# Varying a minibinder against a DUF3617 domain

The binder covers a surface made mostly of β-strands and their adjoining loops on a DUF3617 domain-containing protein from Pseudorhodoplanes sp. Structures and binding effects alike are computed here, and would need confirming by experiment.

Target sequence: MRSVLRFSLVLLPLIAAYPASAQSLEAGRWRVMTTTLSEAHKPPMVATRCLTAEDVADLGKTFGPQSTTENLECRRTEFSQNSEGMTWRLQCRGQIDVDVSAEFIFSSPVRYSALVKTRATMLDRIVQDNMVSISAERIGECRPD

Starting binder, 63 residues: MKFEDLSLVAYLLINVDGLDKAIFLFRDKKDGSYILAAFVYYNEDGTLDEDDFEDDIEEFLER

In silico complex, binder last:
């Protein structure tokens, strides 16, 4: 007798709730293209990179700045991360000041892009200004070695 | 000019998504002028080795 009520509750809300997270990049073999935007005649560089399951589990670590320095004091001054992207800024201070910033867009589980800016100043003059665009696409599984 | 004619003042090596950036500030031992050398590589293993930059710096200085 009340079996008709059962049909309206079962189907739609639970099945439609598959989460899609653009921040959840797939592990695998990625083709990474970098273009130096500040040097008009420099050709793009293309390489492959293996992102492991460990790498994609922590995008903040994987795409965060990894730096080594001498006679500069560096600190990360800005950091934001969500499912759509990540931004950070690294400020290094000393006899030369270096600011590095990155903006990542995680457009899908198999595609991301980034813009990386580097500015060095000395005595309040810009002595280096560089901008690099990164475009990446997953192309398969990592090769066994 | 040779790498031995330079005093290292400061450097920054940074890796972003396998993109290696190196910025070196040198001072010429002979006249005290500052020389900035900047390099960008893409490295599949993502490792930076300070010793690898000496040859690149000497090549940069010959230009």
């Amino acid at each position: 007798m009340r079996s008709v009520l059962r049909f309206s509750l079962v189907l739609l809300p639970l099945i439609a709730a598959y989460p899609a997270s653009a921040q959840s990049l797939e592990a695998g073999r990625w083709r990474v293209m970098t273009t130096t935007l500040s040097e008009a005649h420099k050709p793009p560089m293309v390489a492959t990179r293996c992102l492991t399951a460990e790498d994609v589990a922590d995008l903040g670590k994987t795409f965060g700045p990894q730096s080594t320095t001498e006679n500069l004091e560096c600190r990360r001054t800005e950091f934001s991360q969500n499912s759509e992207g990540m931004t950070w800024r690294l400020q290094c201070r000393g006899q030369i000041d270096v600011d590095v910033s990155a903006e990542f867009i995680f457009s899908s589980p198999v595609r991301y892009s980034a813009l990386v800016k580097t500015r060095a100043t000395m005595l309040d003059r810009i002595v280096q200004d560089n901008m690099v665009s990164i475009s990446a696409e997953r192309i398969g599984e990592c090769r066994p070695d | 000019m040779k790498f031995e004619d330079l005093s290292l003042v400061a450097y920054l090596l940074i890796n972003v998504d396998g993109l290696d950036k190196a910025i070196f500030l040198f001072r010429d031992k002979k006249d005290g002028s500052y020389i900035l050398a900047a390099f960008v590589y893409y490295n599949e293993d993502g490792t930076l080795d300070e010793d690898d930059f000496e040859d690149d710096i000497e090549e940069f200085l010959e230009r």

The binder's first strand runs alongside target residues Gln66 to Asn71, joined by backbone hydrogen bonds, while its second and third strands lie across the neighbouring surface. Every mutation is in the binder, and each variant is compared with the parent sequence, the best design up to that point.

## Tyrosine 41 to lysine

Tyr41, on the third strand, only grazes the target's Met45. With lysine here, binding would probably improve, and this variant becomes the parent sequence. Lys41 makes no lasting contact with the target. Elsewhere, binder Ile14 and Val16 gain contacts with target Trp88 and Val116, so the benefit may be indirect.

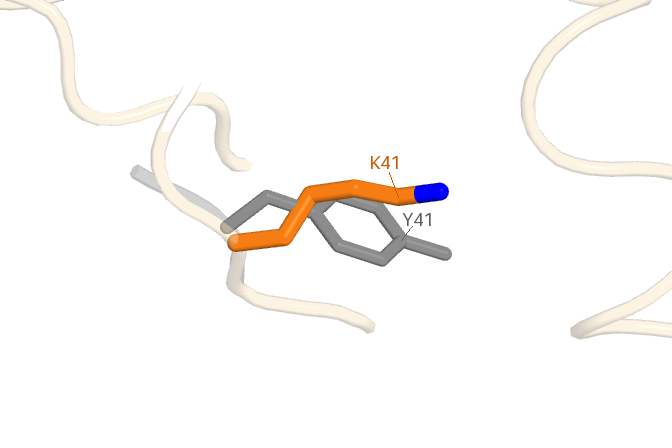
Tyrosine 41 to lysine, with the old side chain gray and the new one orange; target residues, blue in the close-ups, are too distant to appear here. Each close-up shows one of several predicted models, with close polar atoms joined by dashes; the discussion ignores those that don't recur across predictions.

## Aspartate 17 to glutamate

Asp17, in the loop after the first strand, forms a salt bridge with the target's Arg49, hydrogen bonds to Tyr112 and rests against Phe63. The glutamate variant is predicted to associate far less readily than the parent sequence. Glu17 keeps all these partners, so the contacts do not explain the loss. Perhaps the extra methylene strains a closely fitted loop.

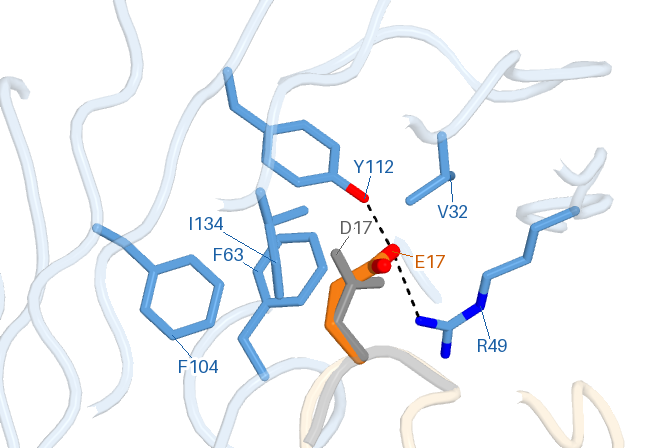
Aspartate 17 to glutamate, with target Arg49, Phe63, Phe104 and Tyr112.

## Leucine 12 to phenylalanine

Leu12 points from the first strand toward the target's Cys92 and Val98. Following this mutation, the binder is expected to bind much less tightly. No reliable arrangement of the complex emerges. A rigid aromatic ring may simply not fit the space that leucine occupies.

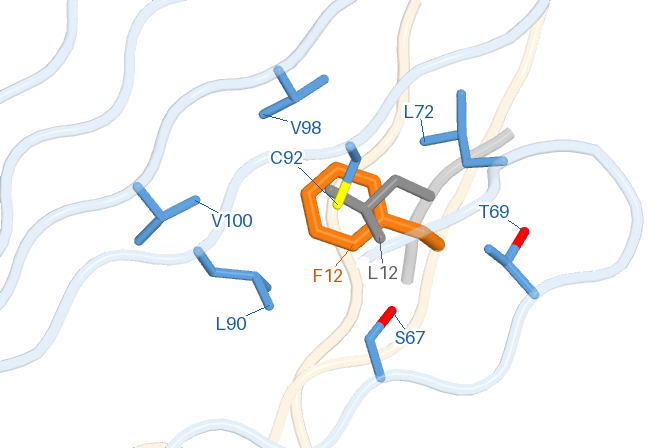
Leucine 12 to phenylalanine, with target Leu72, Leu90, Cys92 and Val98.

## Aspartate 17 to alanine

This mutation removes the carboxylate that engages the target's Arg49 and Tyr112. Binding would probably be about the same, and the parent sequence stays. Ala17 touches Phe63 and Phe104 and hydrogen bonds to Arg49 through its backbone. The salt bridge appears dispensable, and set beside glutamate, this suggests that size matters more than charge.

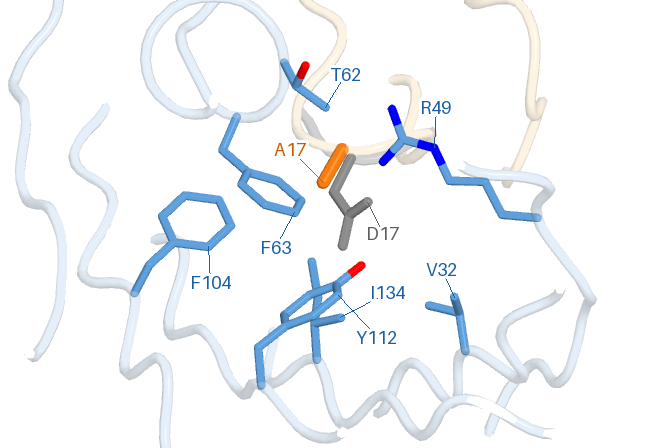
Aspartate 17 to alanine, with target Arg49, Phe63, Phe104 and Tyr112.

## Alanine 38 to threonine

Ala38, on the third strand, sits against the target's Gln128. The threonine variant is predicted to associate about as readily as the parent sequence and is not kept. Thr38 adds a hydrogen bond to Gln128, which may do little more than replace one with water.

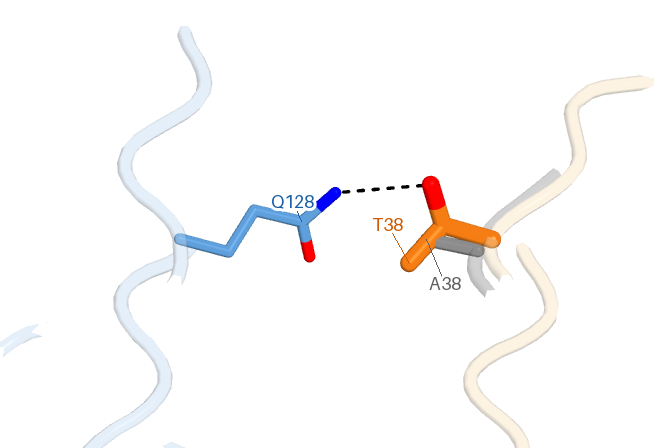
Alanine 38 to threonine, beside target Gln128.

## Tyrosine 11 to serine

Tyr11 lies over the target's Thr68, Thr69 and Glu70 and joins in the backbone pairing. With serine in its place, predicted binding is essentially unchanged, so tyrosine stays. Ser11 loses the ring's packing but retains the main-chain bond to Glu70 and adds a hydrogen bond to that residue's backbone. The strand pairing probably matters more than the ring.

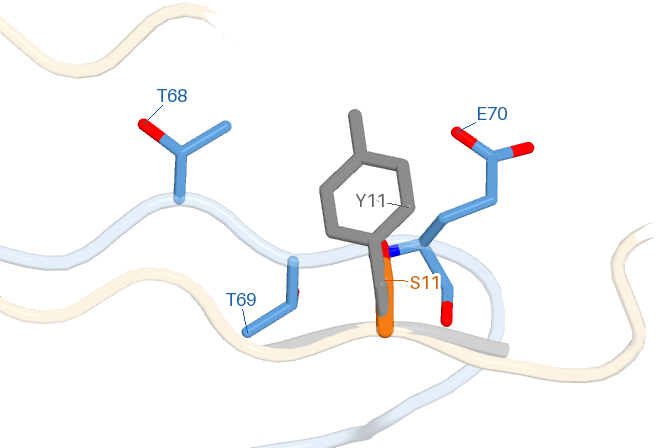
Tyrosine 11 to serine, with target Thr68, Thr69 and Glu70.

## Leucine 19 to serine

Leu19, on the second strand, contacts the target's Thr34 and Val132. If it were replaced by serine, binding would probably be severely compromised. The model finds no convincing placement for this variant. A small hydroxyl side chain likely leaves a largely nonpolar patch poorly covered.

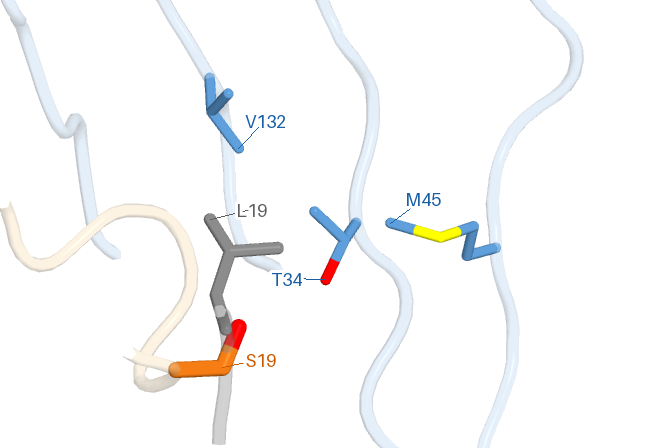
Leucine 19 to serine, overlaid on the parent's pose, with target Thr34, Met45 and Val132.

## Leucine 25 to tyrosine

Leu25, further along the second strand, nestles against the target's Gln95, Ile96 and Met122. The tyrosine variant is predicted to associate less readily than the parent sequence. Tyr25 reaches the same residues, but binder Tyr34 loses touch with Met122, suggesting that the larger ring crowds its neighbour.

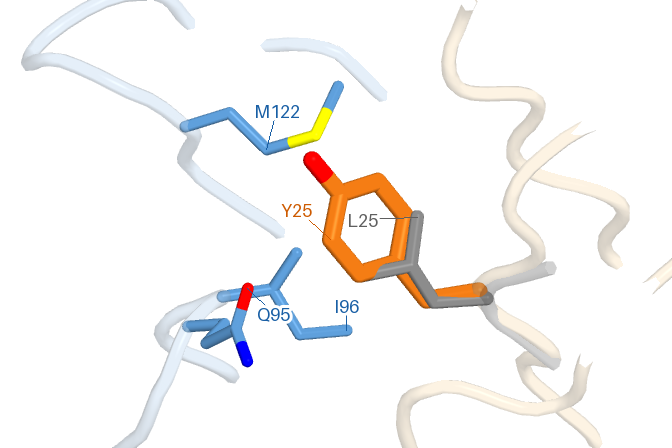
Leucine 25 to tyrosine, with target Gln95, Ile96 and Met122.

## Leucine 13 to lysine, isoleucine 14 to threonine, leucine 19 to phenylalanine and leucine 36 to isoleucine

In the parent, Leu13 pairs by its backbone with the target's Thr68, and Ile14 touches Pro65, Ser67, Trp88 and Val100. Leu19 meets Thr34 and Val132, and Leu36 meets Val127. Following these mutations, the binder is expected to bind far less tightly, and its position becomes uncertain. Added polarity at 14 or bulk at 19 could be responsible, but neither is tested alone.

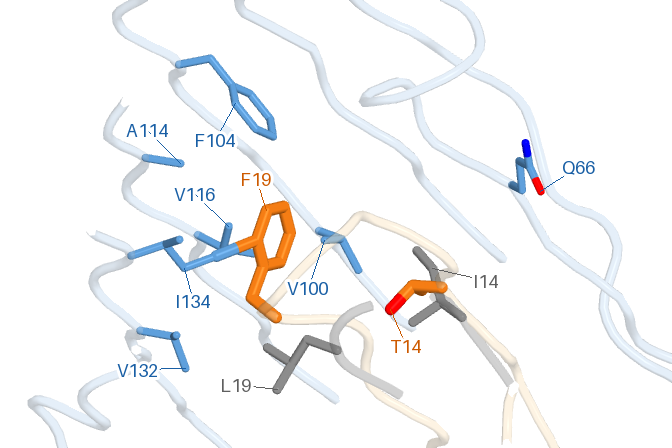
Isoleucine 14 to threonine and leucine 19 to phenylalanine, with target Val100, Phe104, Val116 and Val132.

## Leucine 13 to proline, leucine 19 to phenylalanine, isoleucine 23 to valine and leucine 25 to glycine

Leu13 and Leu19 have the contacts just described, Ile23 touches the target's Val98, and Leu25 covers Gln95, Ile96 and Met122. Together these mutations would probably weaken binding greatly, and no dependable complex is modelled. Proline lacks the amide hydrogen used in strand pairing, and glycine removes a packing side chain. Both are plausible causes, as is the recurring Phe19.

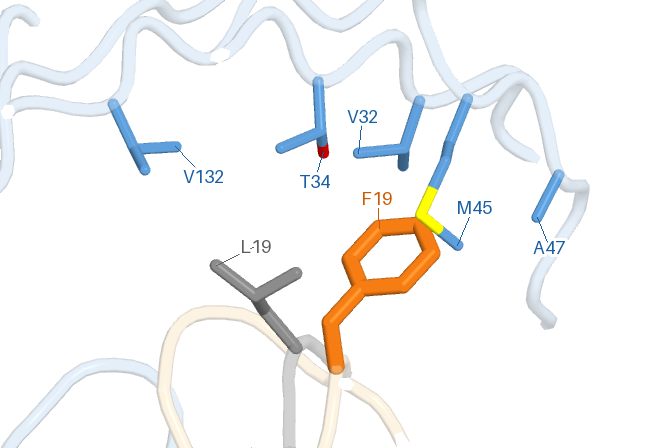
Leucine 19 to phenylalanine, with target Val32, Thr34, Met45 and Val132.

## Alanine 10 to valine

Ala10, on the first strand, touches the target's Asn71 and Leu72. The valine variant is predicted to associate about as readily as the parent sequence and is set aside. Val10 also reaches Ile96, but binder Ile14 loses Pro65, Ser67 and Trp88. A gain at one end of the strand may be offset at the other.

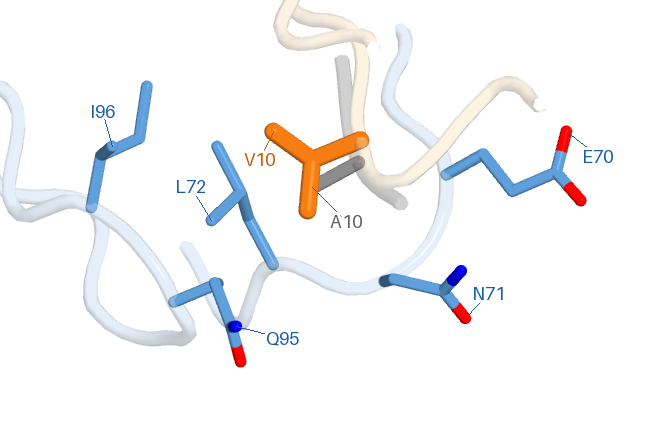
Alanine 10 to valine, with target Asn71, Leu72 and Ile96.

## Leucine 36 to glutamate

Leu36, on the third strand, rests on the target's Val127. With glutamate here, the binder is expected to bind less tightly. Glu36 still touches Val127 and gains a salt bridge with Arg125. That ion pair probably fails to repay the cost of bringing a charge against nonpolar surface.

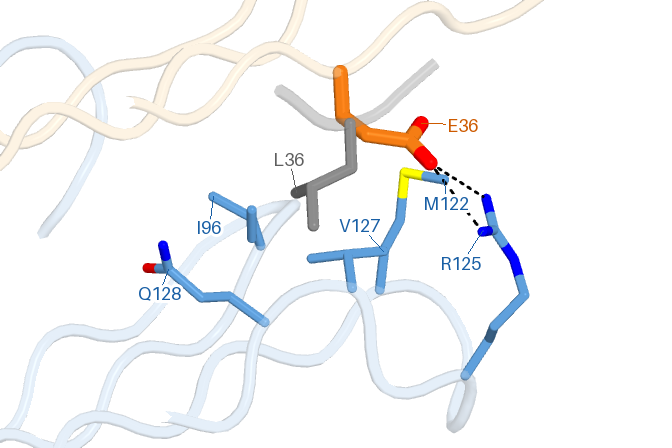
Leucine 36 to glutamate, with target Ile96, Met122, Arg125 and Val127.

## Valine 40 to glutamine

Val40, also on the third strand, makes only glancing contact with the target's Lys42 and Met45. With this mutation, binding would probably improve, and Gln40 joins Lys41 in the parent sequence. The longer side chain hydrogen bonds to the target's Thr36, apparently putting an underused position to work. Binder Tyr34 also bonds to target Gln95, though it does so in several variants with no predicted gain.

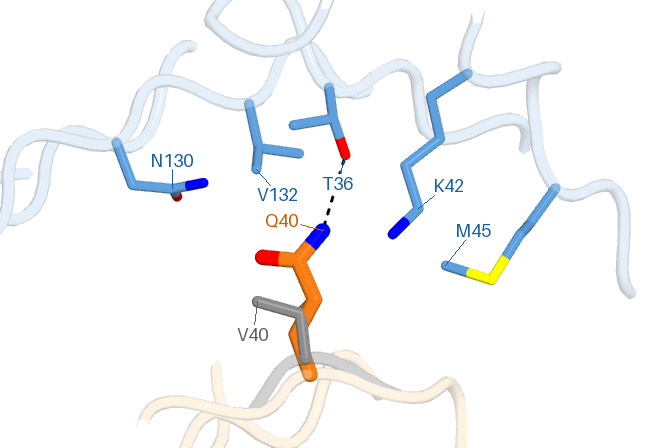
Valine 40 to glutamine, with target Thr36, Lys42, Met45 and Asn130.

## Tyrosine 11 to alanine

Here the ring lying over the target's Thr68, Thr69 and Glu70 is cut back to a methyl group. The variant is predicted to associate about as readily as the parent sequence, which keeps its tyrosine. Ala11 preserves the backbone bond to Glu70. As with serine, the main chain seems to supply what this position needs.

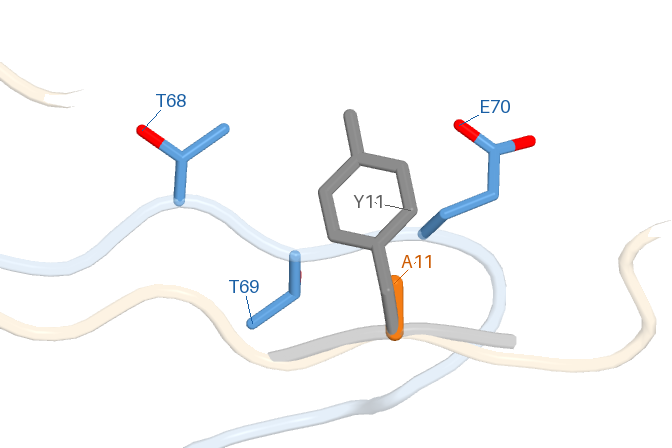
Tyrosine 11 to alanine, with target Thr68, Thr69 and Glu70.

## Leucine 19 to valine, lysine 21 to glutamine, leucine 36 to valine and tyrosine 42 to tryptophan

In this parent, Leu19 touches the target's Val132, while Lys21 lies against Thr118 and hydrogen bonds to Asn130. Leu36 contacts Val127, and Tyr42 contacts Ala47. Following these mutations, the binder is predicted to bind more tightly, and all four are carried forward.

Val19 now meets Thr34, Gln21 hydrogen bonds to Thr118 and Asn130, Val36 touches Ile96 as well as Val127, and Trp42 spreads over Val32, Met45 and Ala47. Binder Gln40 also gains a bond to Asn130. Broader nonpolar cover and a fuller hydrogen-bond network could both help, but no single mutation can be credited.

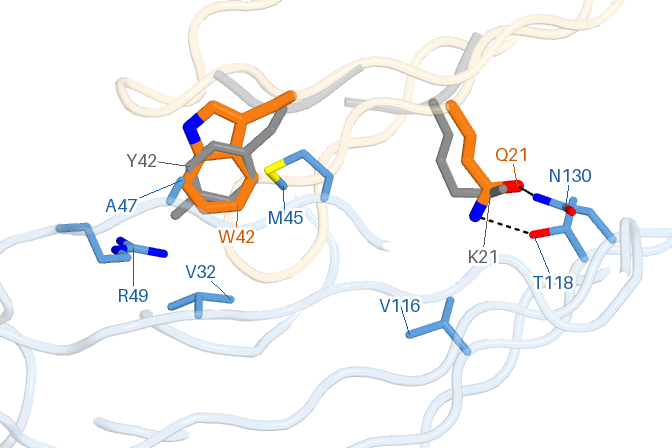
Tyrosine 42 to tryptophan and lysine 21 to glutamine, with target Val32, Met45, Ala47, Thr118 and Asn130.

## Alanine 38 to tyrosine

Ala38 still contacts the target's Gln128. If tyrosine were placed here, binding would probably change little, and alanine is retained. Tyr38 extends to Asn130 and hydrogen bonds to it. As with threonine, the site seems to accept a larger polar residue without rewarding it.

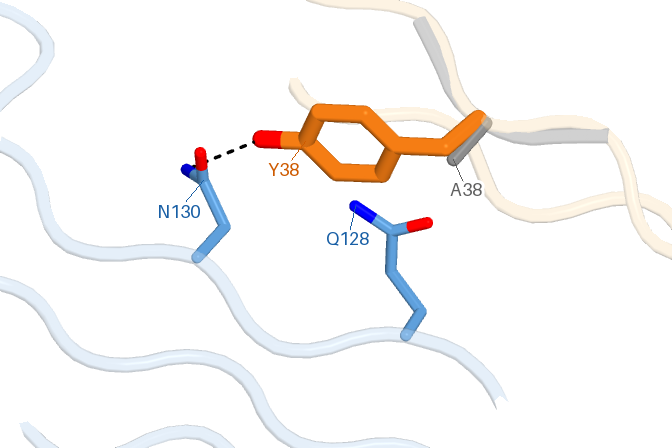
Alanine 38 to tyrosine, with target Gln128 and Asn130.

## Glutamate 50 to isoleucine

Glu50, in the binder's helix, lies near the like-charged target Glu70 in the starting design but has no persistent contact in this parent. The isoleucine variant is predicted to associate about as readily and is not adopted. Ile50 does not engage the target either, suggesting there is little repulsion to relieve.

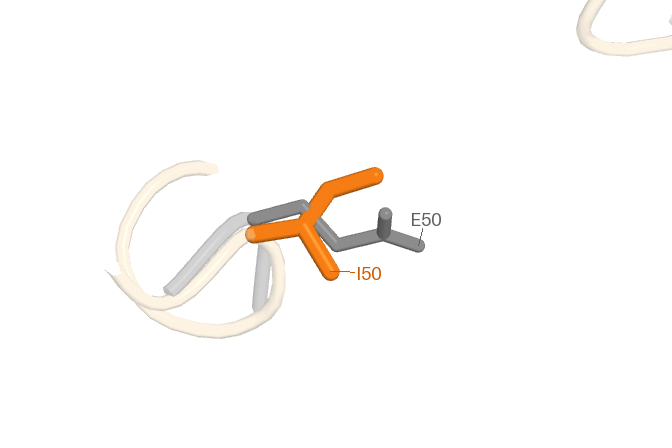
Glutamate 50 to isoleucine, with no target residue near enough to draw.

## Aspartate 17 to serine, alanine 38 to serine, tryptophan 42 to valine and glutamate 44 to tyrosine

Asp17 engages the target's Arg49, Phe63, Phe104 and Tyr112, and Ala38 touches Gln128. Trp42 covers Val32, Met45 and Ala47, while Glu44, in a loop, lies against Arg49. Following these mutations, the binder is expected to bind less tightly.

Ser17 loses the salt bridge, Ser38 hydrogen bonds to Gln128, and Val42 keeps only Met45, although Tyr44 now spans Val32 and Ala47 to Arg49. Since positions 17 and 38 tolerate other small residues, losing the tryptophan is a reasonable suspect. So is removing both acids near Arg49, and this variant cannot separate the causes.

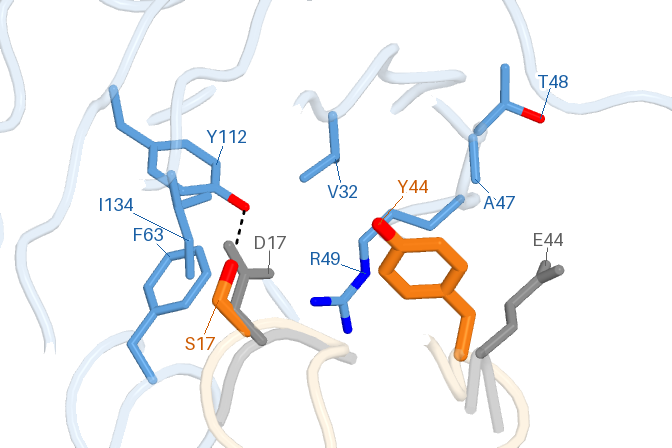
Aspartate 17 to serine and glutamate 44 to tyrosine, with target Val32, Ala47, Arg49, Phe63 and Tyr112.

## Aspartate 45 to serine

Asp45 sits in a binder loop without lasting contact with the target. With serine here, binding would probably be much the same, and the parent sequence stands. Ser45 also stays clear of the target, which likely explains the indifference.

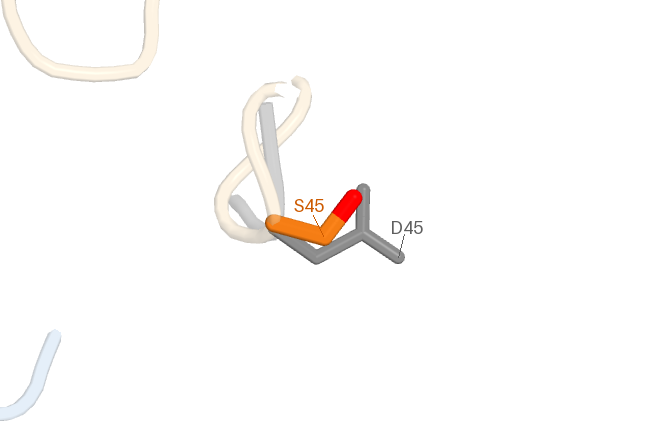
Aspartate 45 to serine, with no target residue close enough to show.

## The resulting design and what this target wants

The best design carries Val19, Gln21, Val36, Gln40, Lys41 and Trp42. It is predicted to bind far better than the starting binder, with a confidently modelled interface.

Final binder: MKFEDLSLVAYLLINVDGVDQAIFLFRDKKDGSYIVAAFQKWNEDGTLDEDDFEDDIEEFLER

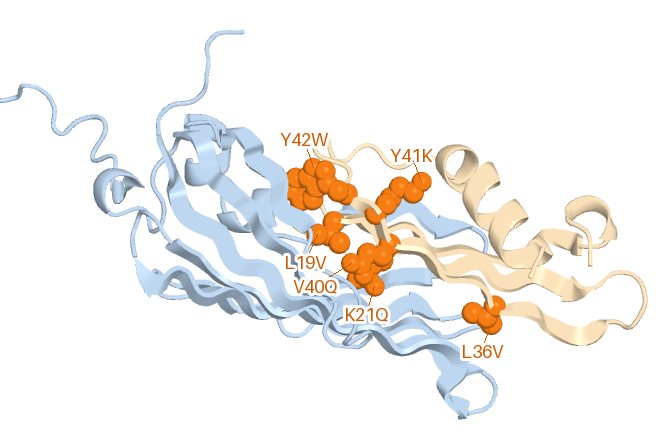
The whole final complex, with the target pale blue, the binder pale orange and the side chains that differ from the start as orange spheres.

The predictions favor an intact edge strand at binder positions 9 to 15, paired with target Gln66 to Asn71, where proline is a likely hazard. The side chain at 11 can shrink freely. Binder Leu12, Ile14 and Val16 supply aliphatic packing against the target's Cys92, Val98, Val100, Trp88 and Phe104. At binder position 17, aspartate or alanine suits the site by target Arg49 and Phe63.

On the other strands, the predictions favor modest aliphatic residues: leucine or valine at 19 and 36, and leucine at 25. Glutamine at 40 suits the target's polar Thr36 and Asn130, and lysine is preferred to tyrosine at 41 despite making no lasting contact. Glutamine at 21 and tryptophan at 42 complement the polar patch at target Thr118 and the nonpolar one at Met45, though they are supported only as part of a group.

The predictions argue against aromatic bulk at binder positions 12 and 25, the longer glutamate at 17, serine at 19 and a negative charge at 36. The changes tried at 10, 38, 45 and 50 offer little on their own. Across this surface, a good fit seems to count for more than an added hydrogen bond or salt bridge.